Scientist: The target is large ribosomal subunit protein uL18: MKATRKQSTRRRHSRIRRRVKGTAERPRLAVYRSNNHIYAQVIDDYKHHTLAAASTLDADLKGEDSSSTKDASAQVGKLIAERSLAKGVKQVVFDRGGKLYHGRVAALAEAAREAGLDF

The starting minibinder is: NEEEYLNYLIMALPGYYIDKIFDRLMEEESEDPRADLREFVIEYFGDELTEKQLESLTDFLVDIYENQVEDEEEAEQ

All structures and binding effects here are computed predictions, not measurements.

Is the I10->F/M11->H version a better binder than the starting design?

Colleague: Yes, it is predicted to be better, and it becomes the current lead. Binder I10 touches only target Y39, whereas F10 also reaches Y32 and Q41 and makes a backbone hydrogen bond to Q41. H11 keeps methionine's contact with target A53. The broader aromatic packing probably helps, though the substitutions come together.

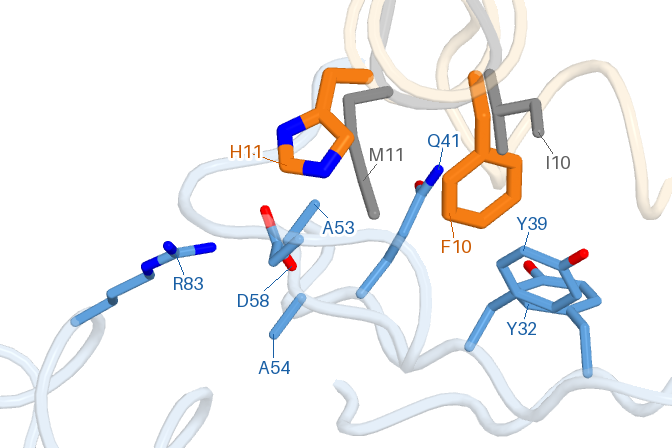
I10->F/M11->H, with old side chains gray, new ones orange, and target residues including Y32, Y39, Q41 and A53 blue. Dashes in these pictures mark polar contacts in a single prediction; the text goes by what most predictions agree on, which may be fewer bonds.

Scientist: Would M26->N/E28->W/E31->Q be a gain or a loss for binding?

Colleague: A predicted loss. N26 only grazes target R17, while W28 and Q31 find no lasting partner. Replacing two glutamates may weaken attraction to this basic target, and binder Q68 loses its hydrogen bond to target K99.

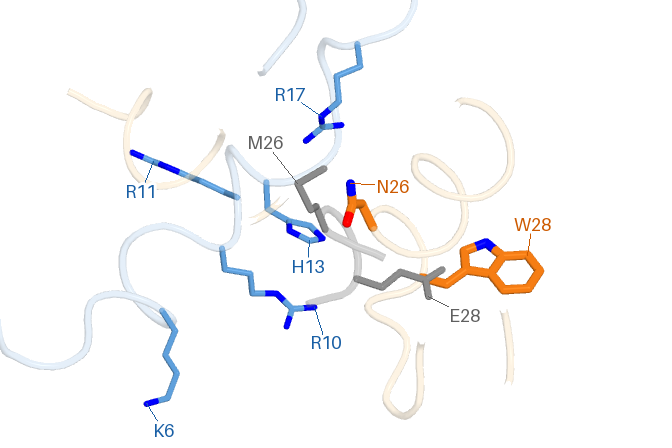
E28->W and M26->N, with target K6, R10 and R17.

Scientist: Does D63->E reduce the binder's hold on the target?

Colleague: No, the modelled hold is about the same, so D63 stays. Both acids rest against target S34 and hydrogen-bond to N35, so the extra length seems to add little.

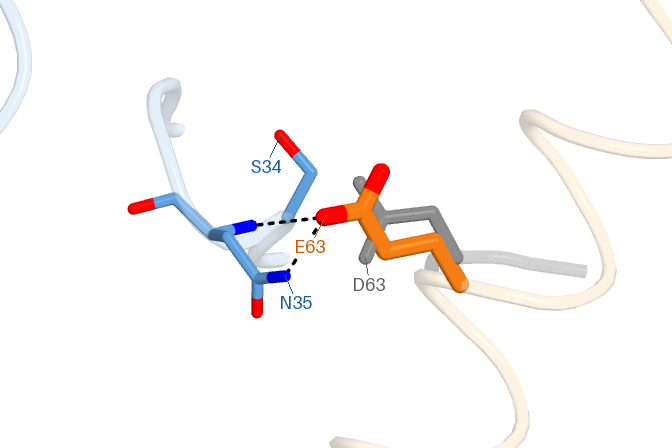
D63->E beside target S34 and N35.

Scientist: Say we introduce D47->G/F60->M/E76->A. Gain, loss, or no real change?

Colleague: A computed gain, making this the current lead. M60 lies against target Y39, as F60 does, and binder positions 47 and 76 have no stable target contact before or after. Some interactions even disappear, including binder F10's with target Y32, so the contacts don't explain the improvement.

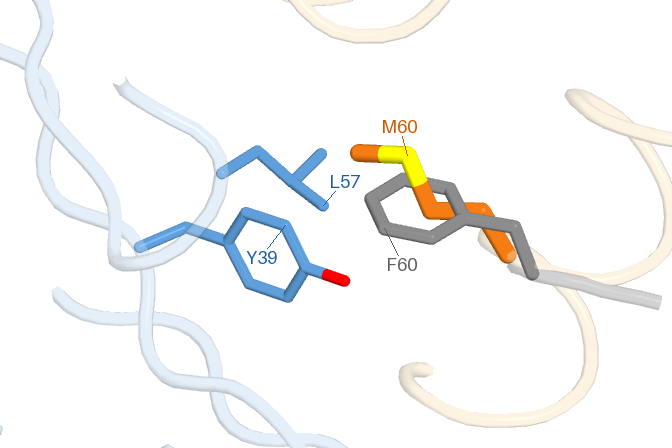
F60->M with target Y39 and L57.

Scientist: What's the likely effect of Y16->R/E29->D/E73->K?

Colleague: A loss is expected. R16 keeps tyrosine's contacts with target D45 and H48 but brings a positive charge near target K21. K73 gives up glutamate's faint contact with target R10, and position 29 stays off the interface. Charge repulsion is a plausible cause.

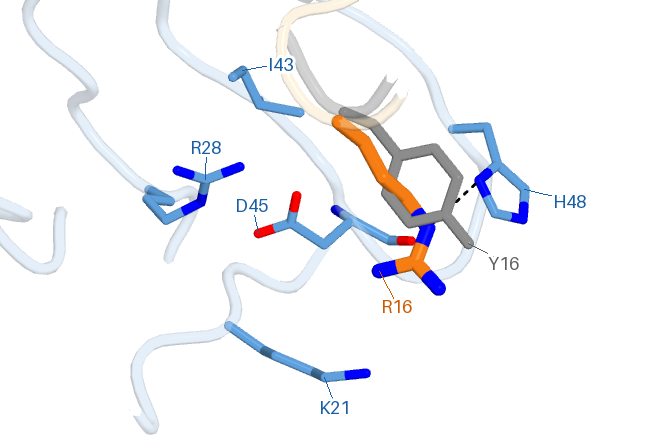
Y16->R among target K21, D45 and H48.

Scientist: N67->F/A76->D: good idea or bad idea for binding?

Colleague: Bad idea; predicted binding drops. F67 still sits against target R33 and S34 but cannot make asparagine's hydrogen bond to N35. That may outweigh the new salt bridge from binder D76 to target R12.

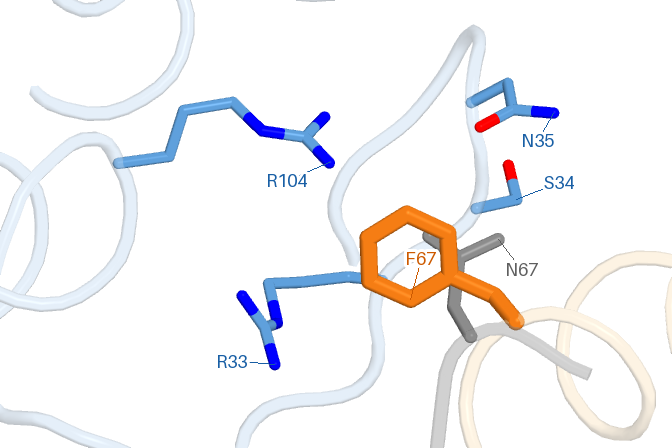
N67->F beside target R33, S34 and N35.

Scientist: Does the N7->K/F10->D/E72->T design bind better than the current lead?

Colleague: No, it is modelled as a poorer binder, and its pose shifts. In the first helix, K7 loses asparagine's hydrogen bonds to target S55 and D58. D10 bonds to target S55 but abandons Y39 and Q41 and sits near the like-charged D58. T72 trades target G98 for I16. The disruption along the first helix looks the likelier cause.

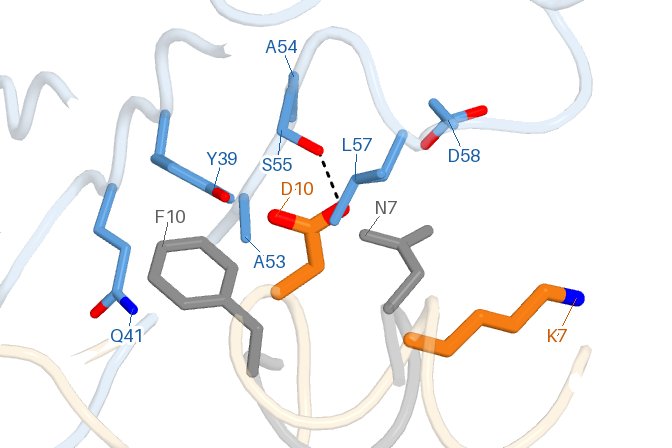
F10->D and N7->K, with target Y39, Q41, S55 and D58.

Scientist: Would D63->E be a gain or a loss on the current lead?

Colleague: Neither, by prediction, so D63 again stays. Glutamate keeps the contact with target S34 and extends to N35, without evident benefit.

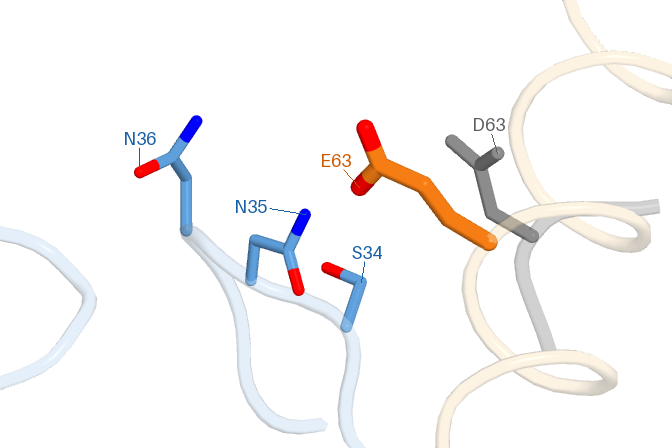
D63->E with target S34, N35 and N36.

Scientist: Does V41->A weaken the binder's hold?

Colleague: No, the predicted hold becomes firmer, and this is now the current lead. Position 41, in the binder's third helix, has no persistent target contact with either side chain, but binder F10 regains target Y32. The smaller residue may let the helices settle differently, an indirect effect the contacts cannot establish.

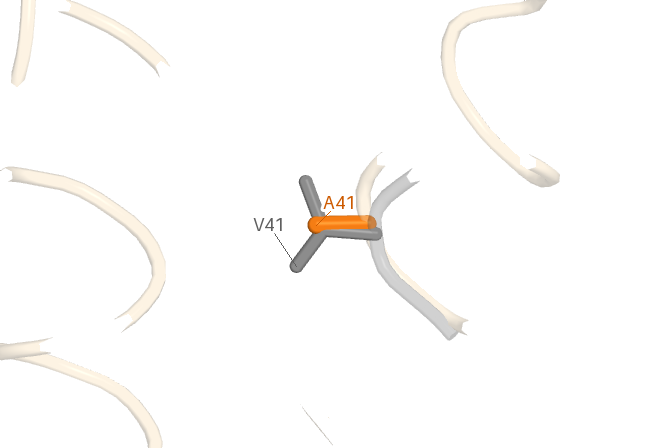
V41->A, with no target residue close enough to be drawn.

Scientist: Suppose we build in H11->F/M60->F. Gain, loss, or little change?

Colleague: A large predicted loss. F11 touches target A54 as well as A53, and F60 keeps target Y39, so the contacts offer no clear reason. Earlier leads carry F60, which casts some suspicion on F11, but neither substitution is isolated.

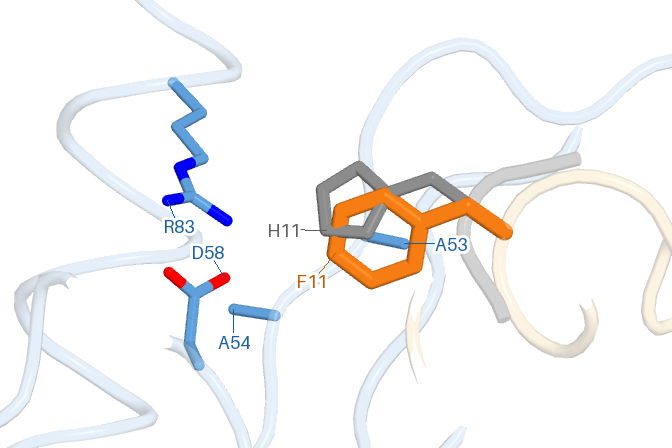
H11->F near target A53, A54, D58 and R83.

Scientist: What is Y16->N likely to do?

Colleague: It is expected to lower binding. In the second helix, N16 still touches and hydrogen-bonds to target H48, but loses tyrosine's packing against D45. The ring's reach and surface therefore seem to matter beyond the hydrogen bond.

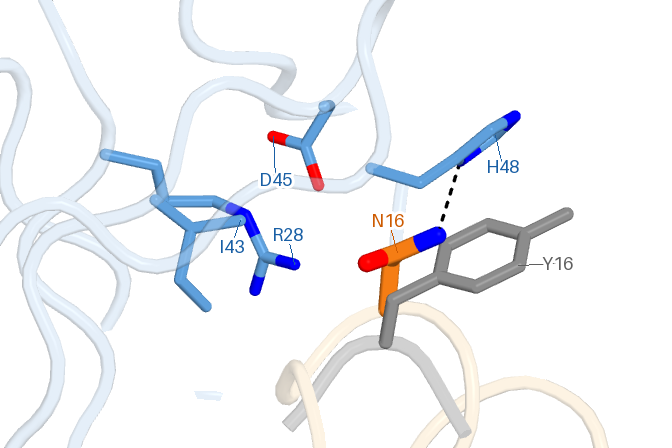
Y16->N with target I43, D45 and H48.

Scientist: Is N7->F/L13->M a good or bad idea?

Colleague: Bad; computed binding falls sharply. F7 lies against target A53 and A54, giving up asparagine's packing on L57 and hydrogen bonds to S55 and D58. M13 preserves the loop's backbone bond to target Q41, so position 7 is the more visible suspect.

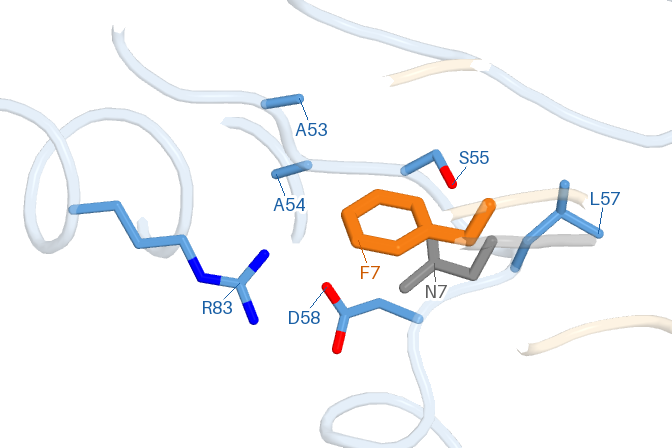
N7->F with target A53, A54, S55 and D58.

Scientist: Is the N7->L/Y16->N version better than the current lead?

Colleague: No, it is predicted to be far poorer. L7 retains contact with target L57 and D58, but its side chain cannot hydrogen-bond, and N16 again loses target D45. Since Y16->N alone costs less, the polar bonds of binder N7 appear valuable.

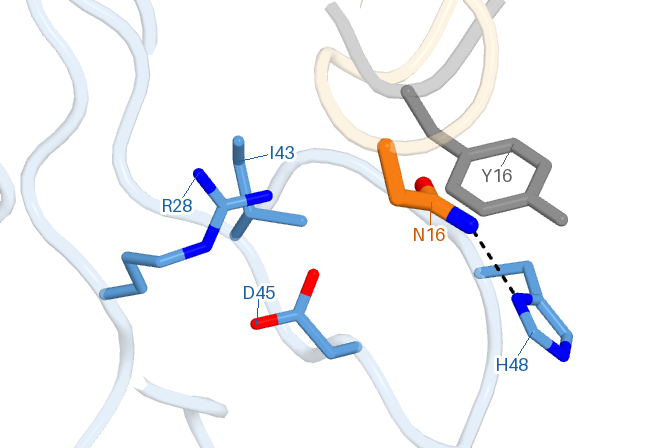
Y16->N near target R28, D45 and H48.

Scientist: Would F10->I/Y17->I/N67->I bring a gain or a loss?

Colleague: A large computed loss. It removes binder F10's ring from target Y32 and Y39, Y17's ring from target H48, and N67's hydrogen bond to target N35. The new binder cannot be placed reliably, so its contacts are unknown.

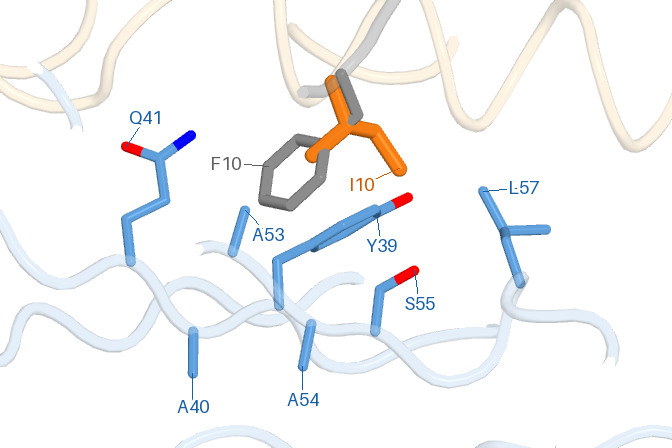
F10->I with target Y39, Q41 and A53.

Scientist: Does N7->E/F10->V/D71->L loosen the hold?

Colleague: Yes, the modelled hold is greatly reduced, and the binder shifts position. E7 loses asparagine's hydrogen bonds and puts an acid beside target D58. V10 reaches only target Y39, while L71 forfeits the salt bridge to target R33. Any of these could contribute.

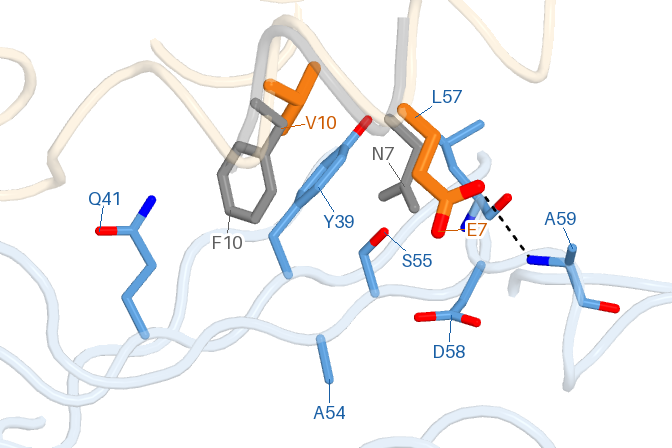
F10->V and N7->E, with target Y39, S55, L57 and D58.

Scientist: Say we make E3->I/F10->I. Gain, loss, or no real change?

Colleague: Loss, as predicted binding goes. Binder position 3 switches from target L57 to K62. I10 keeps target Y39 but loses Y32, Q41 and A53, suggesting that a shorter, branched side chain cannot cover this stretch of sheet as a ring does.

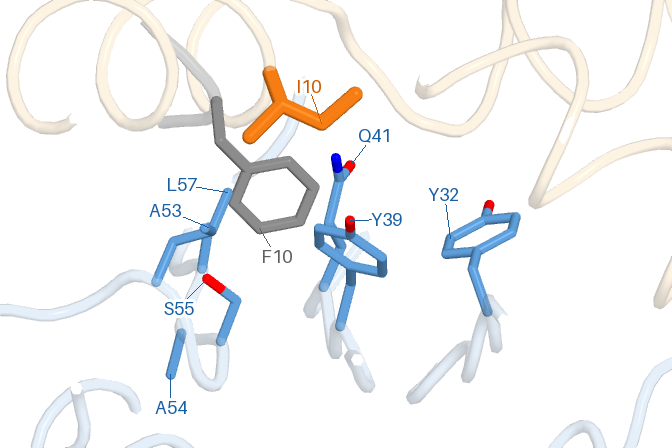
F10->I among target Y32, Y39, Q41 and A53.

Scientist: What's the likely effect of F10->K/H11->D?

Colleague: A large loss is predicted. K10 forms a salt bridge with target D58 but leaves Y32, Q41 and A53. D11 merely brushes target A53, and binder N7 loses its bond to target S55. One charge pair apparently cannot repay those losses.

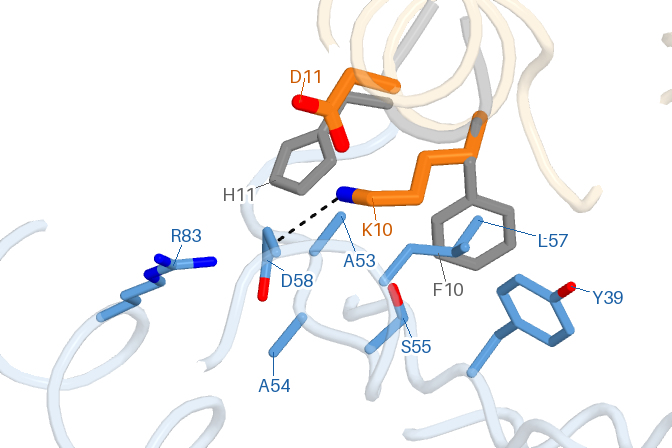
F10->K/H11->D with target Y39, A53, S55 and D58.

Scientist: E3->Y/L13->H: good idea or bad?

Colleague: Bad; expected binding drops steeply. Y3 keeps target L57, and H13 keeps the backbone bond to target Q41. However, binder L6 loses target L57 and binder F10 loses target A53. The first helix may sit less snugly, though that hardly explains so large a drop.

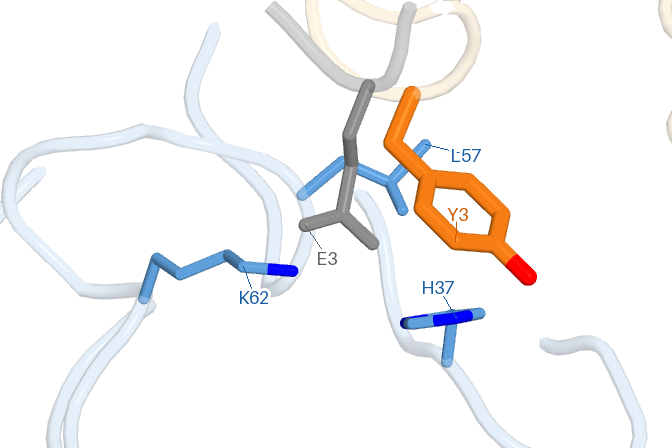
E3->Y beside target H37, L57 and K62.

Scientist: Which design is best overall?

Colleague: The one carrying I10->F/M11->H/V41->A/D47->G/F60->M/E76->A, predicted to bind far better than the start, with a confidently modelled interface.

Its sequence is: NEEEYLNYLFHALPGYYIDKIFDRLMEEESEDPRADLREFAIEYFGGELTEKQLESLTDMLVDIYENQVEDEEEAAQ

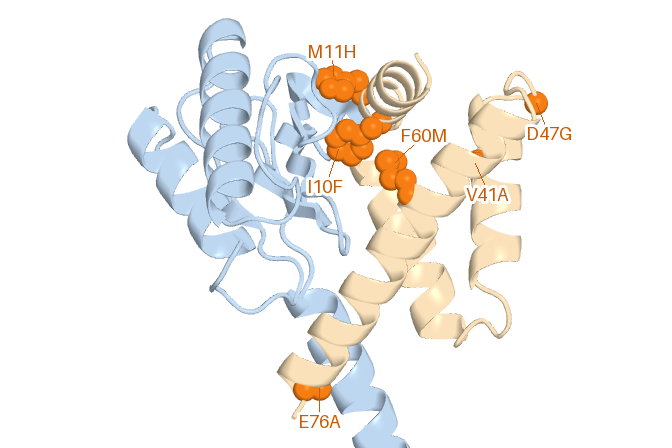
The whole final complex, with the target pale blue, the binder pale orange, and side chains that differ from the start as orange spheres.

Scientist: What does this target want from a binder?

Colleague: The predictions favor phenylalanine at binder position 10, spanning target Y32, Y39, Q41 and A53; asparagine at 7, bonding to target S55 and D58; and tyrosine at 16, covering target D45 and H48. In the fourth helix, they favor keeping polar N67 by target N35, with hydrophobic M60 and I64 on target Y39, while position 63 accepts either acid. The best design also pairs binder D19, D23 and D71 with target R28, R18 and R33, respectively, and benefits from alanine at 41, outside the interface.

Designs fare worse with smaller or charged residues at 10, hydrophobic or charged ones at 7, arginine or asparagine at 16, hydrophobic ones at 67, or replacements for H11 and L13. Most of that evidence comes from combined substitutions, so the predictions speak most directly for keeping Y16 and adopting A41.